Scientist: The target is Immunity protein 8 from Bacillota, or possibly one domain of it: MVVPVLKATHTFFEPETEDDFCIAVVADIGVLNSDGADQFYFSVISPKAIIKELEDVKVLNGRGYLIVQKFNLDIVRKEINKILEDCIRPTWDEVAKAINRHLNWEYDNIQYETLEEAMARLNKDN

The starting binder is a nanobody of 114 residues: DVQLQESGGGLVQAGGSLRLSCAASGSIDSFKVAGWWRQAPGKEREFVARILSNGDTALADSVKGRFTISIDSAENTLALQMNRLKPEDTAVYYCFAYRLRFYWGQGTQVTVSS

Here is the predicted structure of the unmutated complex.
């Protein structure tokens, strides 16, 4: 069985206020006692920021978000570790897919394909 | 959904320069952060550079002084100017952007020959 471990967290910017923020976080998650990690990304968002975003977007899908009242990386890491406890699988790809139900895996299908790749895919799938 | 597409990669001699571009299907000015990551063969993805909506930039230590990140609002593109390239800069370079979630491009290959 492959056991995922949180190795690091990274942020790009600081919350401007204590209670109104939406912060991008990247988690490095890999295998216990192995070098390397894949990147998983998500948002840490306050209730006030949710309300403000809902004025612009009619629906905010909750996947890929951790909702907290105050930004605190210790609370965030604790919640990630709870998620990882339920993501033990026989292979890394299965572990990463299980984590992807909660956090966005860097190799998930959110990335764009080129026009050439899209045309090649259409030809293959016929 | 937002689509990102990189261009400008290629083969270049050490000491040379390349300029990468990332075109966005939505307004590039609407993102809180945009930037570049790279992945070398057999290595993990690593941060290269990012620019915030207020214009603040940050670059990885390994590229500081050699790379410059910018937004061209008129062309609606994110750019990475890479100068004094080294073989260690050989990687696939990925554009990313963030507003409420991350968006990634599919990557462009940069190869630096010694």
């Amino acid at each position: 069985m492959v056991v995922p471990v949180l190795k690091a967290t990274h942020t790009f910017f600081e919350p401007e206020t204590e209670d109104d923020f939406c912060i991008a976080v990247v988690a490095d998650i890999g295998v216990l006692n192995s070098d390397g990690a894949d990147q998983f990304y998500f948002s840490v968002i306050s209730p006030k920021a949710i309300i403000k975003e809902l004025e612009d977007v009619k629906v905010l899908n909750g996947r890929g978000y951790l909702i907290v009242q105050k930004f605190n990386l210790d609370i965030v890491r604790k919640e990630i570790n709870k998620i990882l406890e339920d993501c033990i699988r026989p292979t890394w790809d299965e572990v990463a897919k299980a984590i992807n139900r909660h956090l966005n895996w860097e190799y998930d299908n959110i990335q764009y394909e080129t026009l050439e790749e899209a045309m090649a895919r259409l030809n293959k799938d016929n | 959904d937002v689509q990102l597409q990189e261009s400008g990669g290629g083969l270049v001699q050490a000491g040379g320069s390349l300029r990468l571009s990332c075109a966005a299907s939505g307004s590039i000015d609407s993102f809180k952060v945009a930037g570049w990551w790279r992945q070398a063969p057999g290595k993990e993805r690593e941060f290269v550079a990012r620019i915030l909506s207020n214009g603040d930039t940050a670059l990885a230590d390994s590229v500081k002084g050699r790379f410059t990140i910018s937004i061209d609002s008129a062309e609606n593109t994110l750019a990475l100017q890479m100068n004094r390239l080294k073989p260690e800069d050989t990687a696939v370079y990925y554009c990313f952007a963030y507003r409420l979630r991350f968006y990634w491009g599919q990557g462009t290959q940069v190869t630096v020959s010694s």

Where does it sit?

Colleague: Against target strands carrying Cys22, Ala24, Tyr41, Ser43 and Tyr65, along with Phe12 and Phe13 in a loop and Glu53 in a helix. The binder's CDR3 covers much of this site, while its framework reaches target Ala37, Glu106 and Tyr107. Numbering runs sequentially along each chain, with no antibody scheme. All the structures and binding outcomes here are computational estimates, and none has been measured.

Scientist: What does Y98H, in CDR3, do to the starting design?

Colleague: It gives a large predicted gain, and this mutant becomes the current lead. Tyr98 lies against target Phe13 and Ala24 and hydrogen bonds to Ser43. Histidine keeps the Ala24 contact and the hydrogen bond, but trades Phe13 for Cys22. Elsewhere, binder Phe102 reaches target Val25, and binder Lys32 loses its hydrogen bond to the target Cys22 backbone. The smaller polar ring may simply fit better.

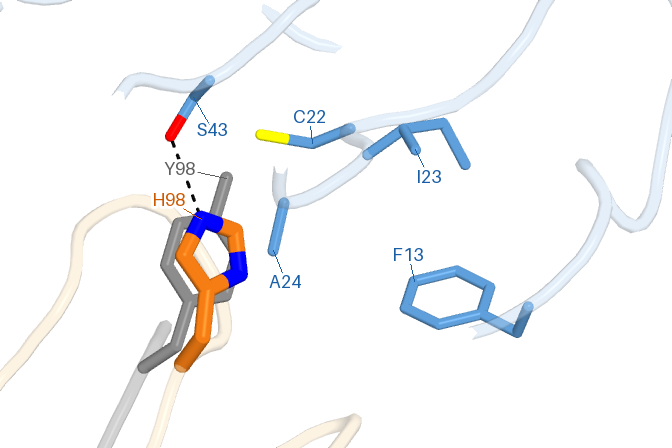
Y98H, with the old side chain gray, the new one orange, and target Phe13, Cys22, Ala24 and Ser43 blue. The close-ups each come from a single predicted structure, whose polar contacts are dashed; the discussion ignores those that don't recur across predictions.

Scientist: What about A34T in CDR1 with L100I in CDR3?

Colleague: Predicted binding is improved, so both carry forward. Ile100 keeps leucine's packing against target Cys22 and Glu53 and its backbone hydrogen bonds to Ser43 and Tyr65, and adds packing against Tyr65. Branching nearer the backbone may suit that surface. Position 34 has no consistent target contact either way, though the two mutations' effects can't be separated.

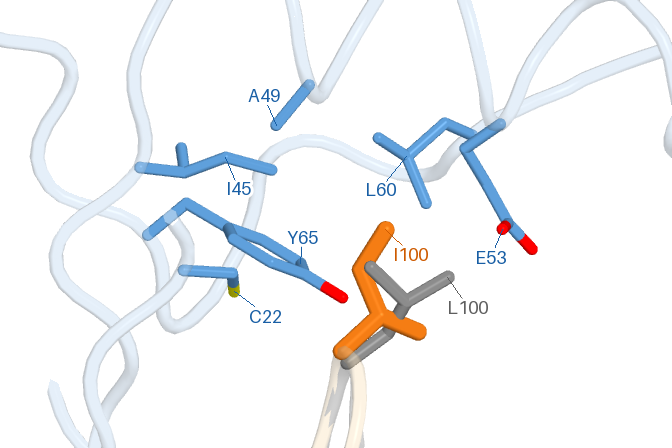
L100I with target Cys22, Glu53 and Tyr65.

Scientist: And K32Q, L52V and R99E, one in each CDR?

Colleague: That mutant is a far poorer predicted binder. In the current lead, Lys32 and Leu52 touch target Phe13, while Lys32 and Arg99 form salt bridges with target Glu16 and Glu53, respectively. All of that disappears, the binder shifts, and framework contacts from Glu44 and Phe47 are lost. Removing positive charges near acidic residues is a plausible cause, as is shortening Leu52.

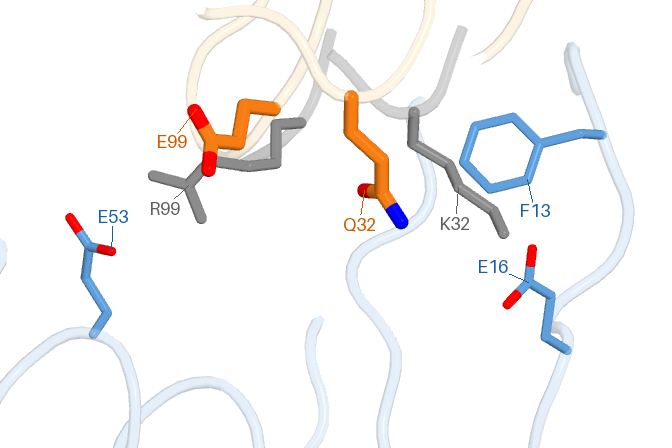
K32Q and R99E with target Phe13, Glu16 and Glu53.

Scientist: How does N54D in CDR2 fare with R101E and F102W in CDR3?

Colleague: By the model, this mutant is more likely to bind, and it becomes the current lead. Like phenylalanine, Trp102 rests against target Phe12, Ala24, Val26, Tyr41 and Phe42. It gives up Val25 but adds a hydrogen bond to the Phe42 backbone. Binder position 101 only grazes the target before and after, and Asp54 brings a negative charge near target Glu16, which hardly looks helpful.

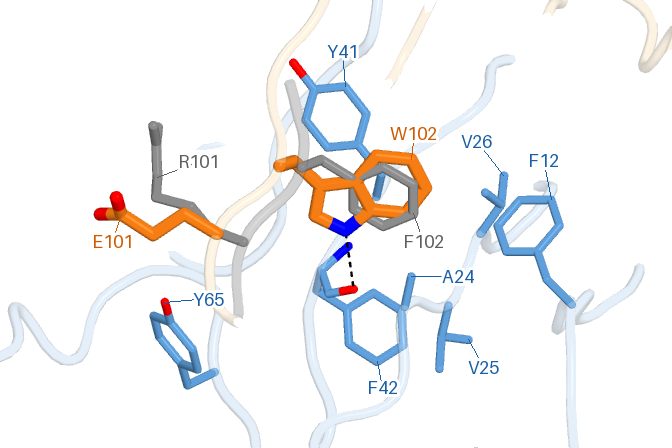
F102W and R101E with target Phe12, Val26, Tyr41, Phe42 and Tyr65.

Scientist: What happens with the reversal W102F alone?

Colleague: Predicted binding is reduced, so Trp102 stays. Phenylalanine recovers target Val25 but loses the hydrogen bond to the Phe42 backbone. This isolates a benefit of tryptophan, probably because its ring NH can donate a hydrogen bond from within a hydrophobic patch.

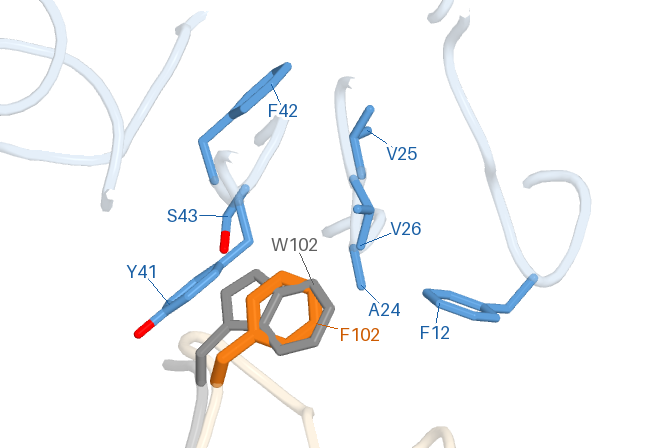
W102F with target Phe12, Val25, Tyr41 and Phe42.

Scientist: Suppose L52A is paired with F96K, at the base of CDR3.

Colleague: The pair is predicted to destabilize the complex greatly. Ala52 scarcely reaches target Phe13, and Lys96 leaves phenylalanine's partner, target Phe12, to touch and hydrogen bond with Tyr41. The binder moves, losing its Lys32 salt bridge and some Trp37 packing. The new contacts apparently can't replace hydrophobic cover on the two target rings.

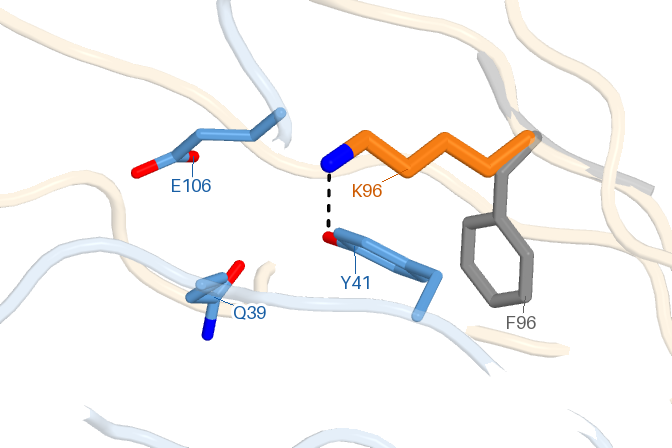
F96K with target Gln39, Tyr41 and Glu106, the old binder laid onto the new pose.

Scientist: What of R99K, E101Y and W102R, all in CDR3?

Colleague: A large predicted loss. The model can't place this mutant reliably, so its contacts are unknown. The mutations replace both the arginine that pairs with target Glu53 and the tryptophan on the hydrophobic patch. Burying a charge at 102 could be costly, but that is only an inference.

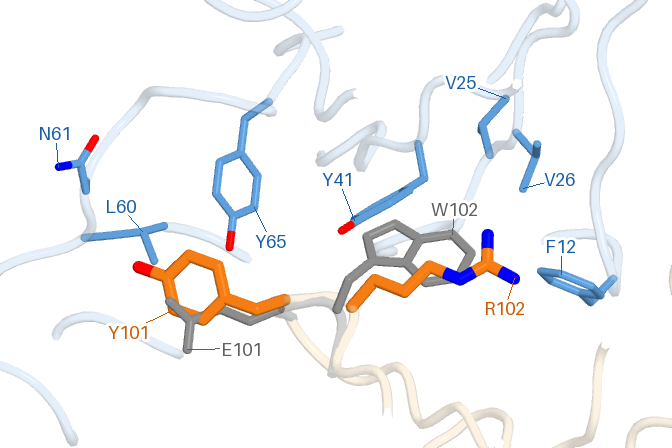
W102R and E101Y laid onto the earlier design's pose, with target Phe12, Val26, Tyr41 and Tyr65.

Scientist: And L52P by itself?

Colleague: It is much less likely to bind, by the model. Leucine's contact with target Phe13 vanishes, and binder Val33 comes away from target Phe12. Framework Glu44 also ends up near the like charge of target Asp28. Proline has less reach and constrains the backbone, and either could matter.

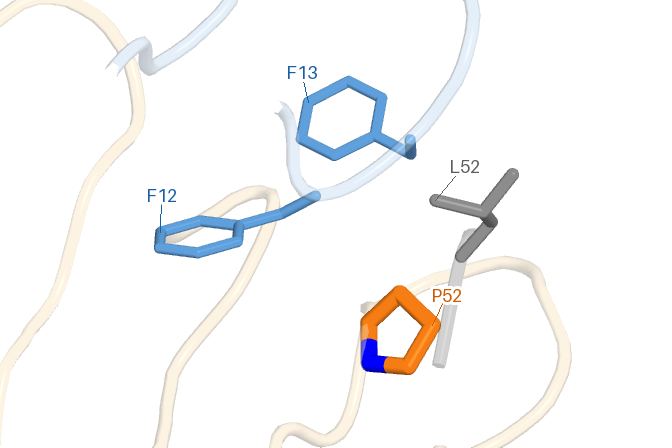
L52P with target Phe12 and Phe13.

Scientist: How about R50K in CDR2 together with W102I?

Colleague: Predicted binding is sharply reduced, with no dependable structure for the complex. In the current lead, Arg50 lies against target Phe12 and hydrogen bonds to its backbone. Lysine keeps the charge but may miss that geometry, while isoleucine lacks tryptophan's broad ring and its NH. Either mutation could be responsible.

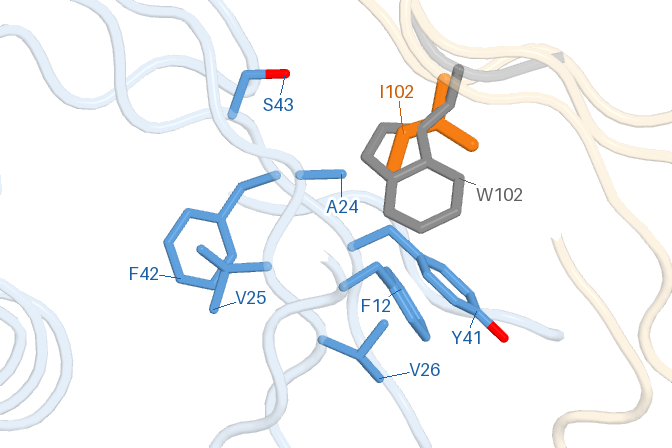
W102I with target Phe12, Ala24, Val26, Tyr41 and Phe42.

Scientist: What do L52T, H98F and I100L do together?

Colleague: They make a poorer predicted binder. Thr52 only brushes target Phe12 and Phe13, and Leu100 gives up the packing against target Tyr65. Phe98 spreads onto target Phe13 and Ile23, but its ring can't hydrogen bond to Ser43. Binder Val33 and Phe96 also lose target Phe12. Several contacts suffer at once, so no single mutation takes the blame.

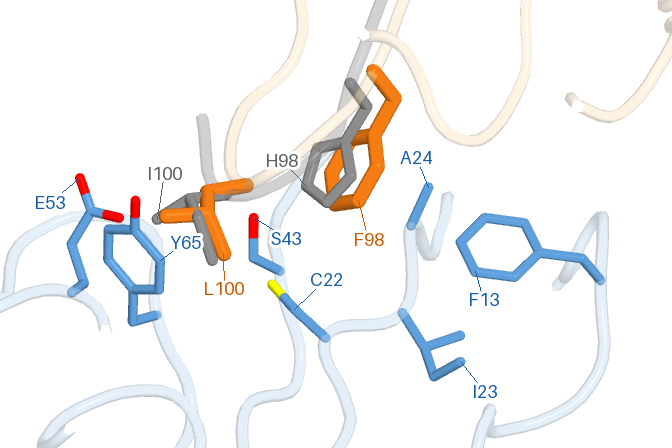
I100L and H98F with target Phe13, Cys22, Ser43, Glu53 and Tyr65.

Scientist: And K32T with F96N?

Colleague: That combination brings a large predicted loss. Thr32 still touches target Phe13 but can't form the salt bridge with Glu16. Asn96 loses target Phe12, as does binder Arg50, and some framework packing goes too. A small polar amide is probably a poor substitute for a ring beside Phe12, though the missing charge may also count.

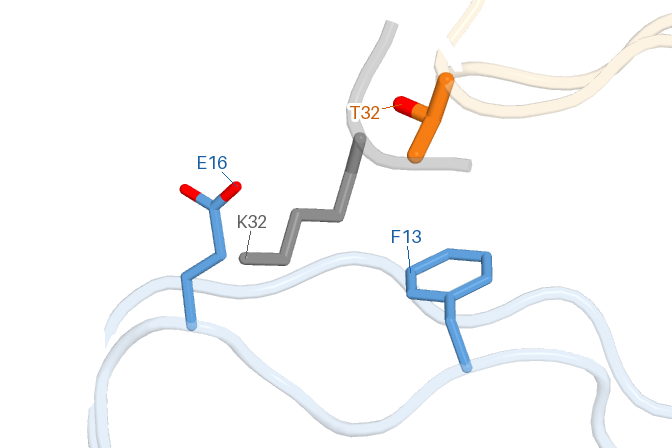
K32T with target Phe13 and Glu16.

Scientist: What is the outcome for K32R, R99K and I100R?

Colleague: They are predicted to destabilize the complex substantially. Positions 32 and 99 stay positive, yet lose their salt bridges to target Glu16 and Glu53. Arg100 makes its own bridge to Glu53 and keeps the backbone hydrogen bonds, but no longer packs against target Tyr65. This suggests that the placement of a charge matters as well as its sign.

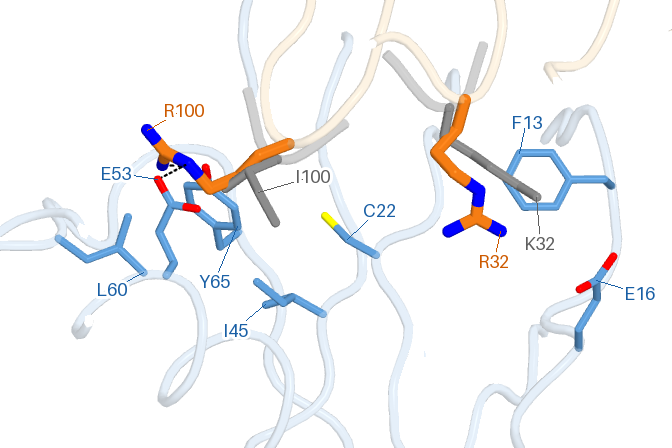
I100R and K32R with target Phe13, Glu16, Glu53 and Tyr65.

Scientist: Take F96V, H98L and R99A, along CDR3.

Colleague: By the model, that mutant is far less likely to bind. No trustworthy arrangement emerges, so I can only point to what is removed: the ring against target Phe12, the hydrogen bond partner for target Ser43 and the charge facing target Glu53. Three aliphatic side chains presumably can't fill those roles.

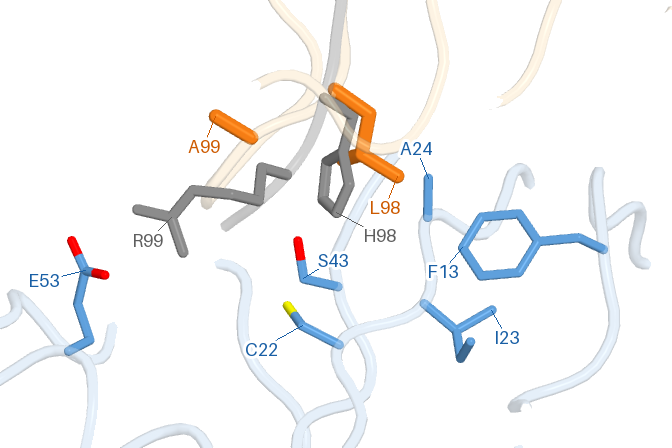
H98L and R99A laid onto the earlier design's pose, with target Cys22, Ala24, Ser43 and Glu53.

Scientist: What about R50F with H98R?

Colleague: It is a much poorer predicted binder, and its position on the target is uncertain. A phenylalanine side chain can't reproduce Arg50's hydrogen bond to the target Phe12 backbone. Arginine at 98 may also be too long and too charged for histidine's place beside target Cys22 and Ala24.

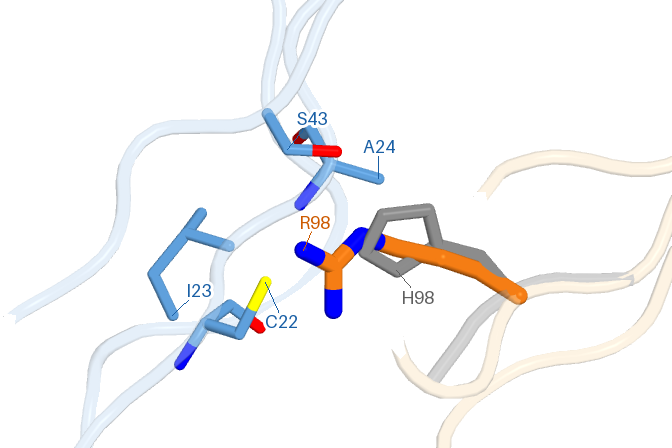
H98R laid onto the earlier design's pose, with target Cys22, Ile23, Ala24 and Ser43.

Scientist: How does E101D compare?

Colleague: Predicted binding is essentially unchanged, and the current lead keeps Glu101. Glutamate only grazes target Tyr65, whereas the shorter aspartate hydrogen bonds to it, and binder Trp102 picks up target Val25. A hydrogen bond at the interface's edge may earn little because water competes for the same groups.

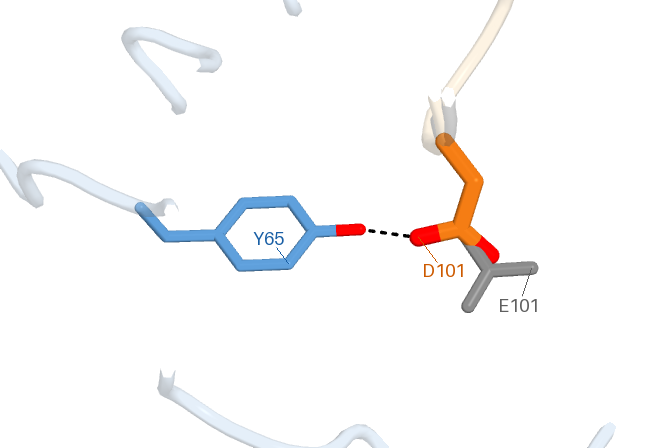
E101D with target Tyr65.

Scientist: And H98Y, restoring the starting residue?

Colleague: The predicted loss is large. Tyrosine keeps the hydrogen bond to target Ser43 and adds packing against Phe13, Ile23 and Ser43, while binder Lys32 regains its bond to the target Cys22 backbone. However, binder Val33 and Phe96 lose target Phe12, just as in the mutant containing Phe98. The larger ring seems to gain local contacts at its neighbors' expense.

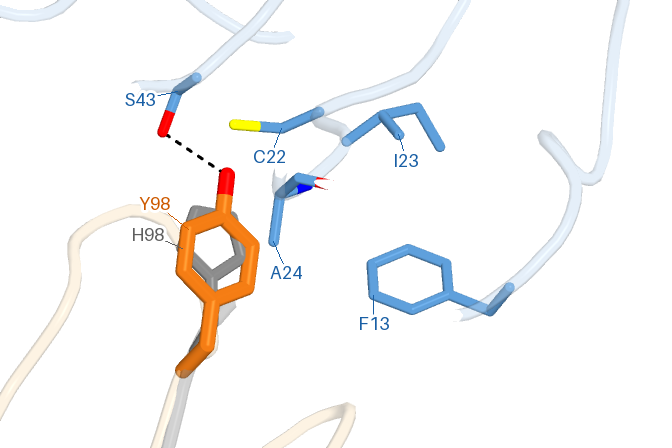
H98Y with target Phe13, Cys22, Ile23, Ala24 and Ser43.

Scientist: What comes of V33L in CDR1, with H98K and R99M?

Colleague: Predicted binding is greatly reduced, and the model settles on no reliable placement. In the current lead, Val33 nestles against target Phe12 and Phe13, where leucine might crowd. Lys98 replaces a compact ring with a flexible charged chain, and Met99 can't form a salt bridge with target Glu53. Any of these might contribute.

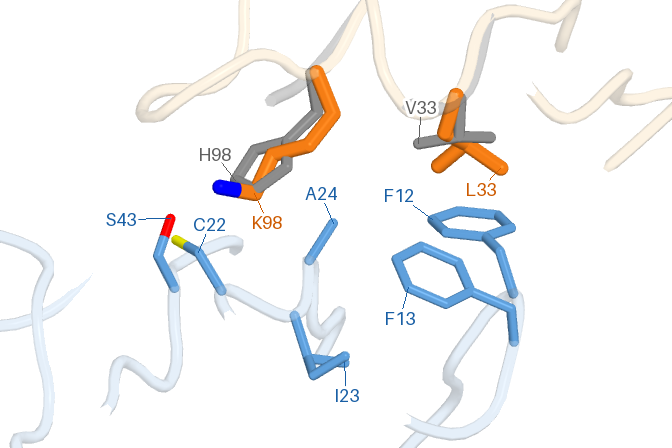
H98K and V33L laid onto the earlier design's pose, with target Phe12, Phe13, Cys22 and Ser43.

Scientist: What does L52I do?

Colleague: It is about as likely to bind, by the model, so Leu52 stays. Isoleucine preserves the contact with target Phe13, and binder Trp102 adds target Val25. A hydrophobic side chain of the same size appears to serve equally well.

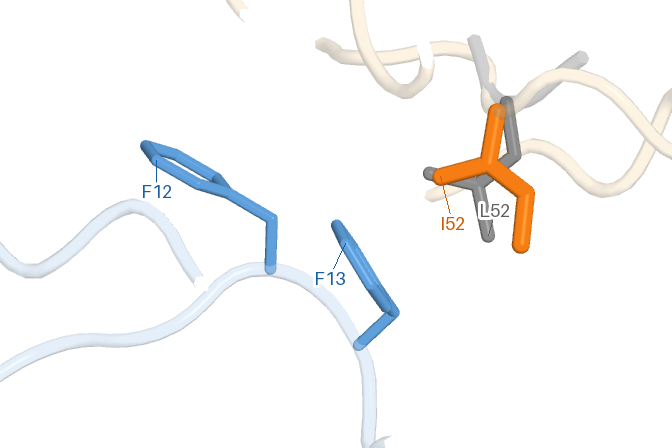
L52I with target Phe12 and Phe13.

Scientist: And L52D?

Colleague: That mutation is predicted to destabilize the complex severely. Aspartate loses target Phe13 and finds no lasting partner. A short, charged side chain likely suits that aromatic surface poorly. Taken with proline and isoleucine, it suggests that position 52 needs enough hydrophobic reach to meet the ring.

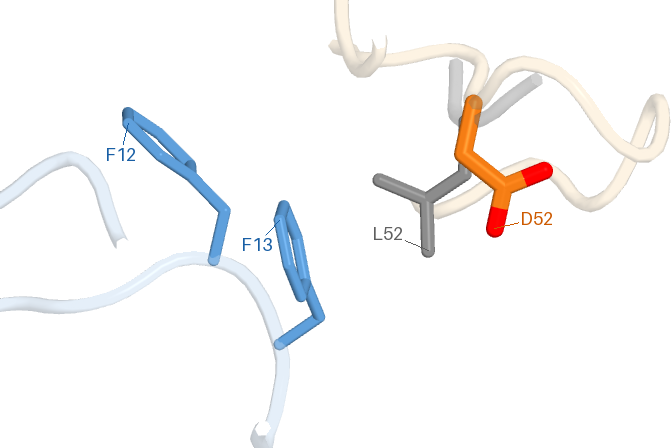
L52D with target Phe12 and Phe13.

Scientist: Which design comes out best overall?

Colleague: The current lead, carrying A34T, N54D, Y98H, L100I, R101E and F102W. It is a far better predicted binder than the start, with a confidently modelled interface. Its sequence is: DVQLQESGGGLVQAGGSLRLSCAASGSIDSFKVTGWWRQAPGKEREFVARILSDGDTALADSVKGRFTISIDSAENTLALQMNRLKPEDTAVYYCFAHRIEWYWGQGTQVTVSS

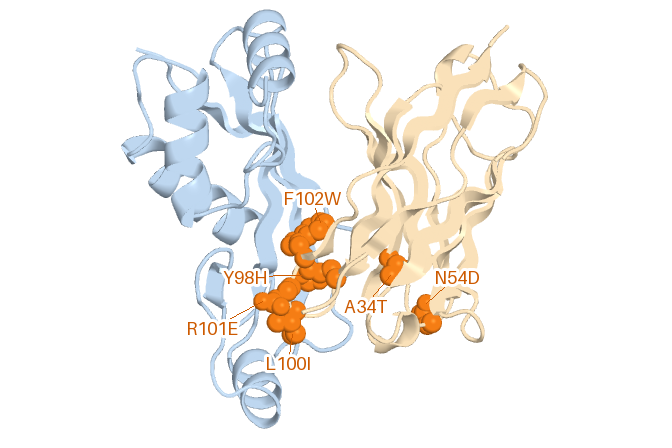
The whole final complex, with the target pale blue, the binder pale orange and side chains that differ from the start as orange spheres.

Scientist: So what does this target want from a binder?

Colleague: The clearest preferences come from single mutations. The predictions favor compact histidine at binder position 98, hydrogen bonding to target Ser43, and tryptophan at 102, covering the hydrophobic patch and bonding to the target Phe42 backbone. At 52 they favor leucine or isoleucine against target Phe13, while 101 accepts either acidic residue.

Less certainly, since the evidence comes from combined mutations, they favor surrounding target Phe12 with binder Val33, Arg50 and Phe96, and setting Ile100 against target Tyr65. They also favor keeping binder Lys32 and Arg99 paired with target Glu16 and Glu53.

They disfavor tyrosine at 98, proline or aspartate at 52, and combinations that uncover target Phe12 and Phe13 or break those salt bridges, even when the charge is conserved or new contacts appear elsewhere.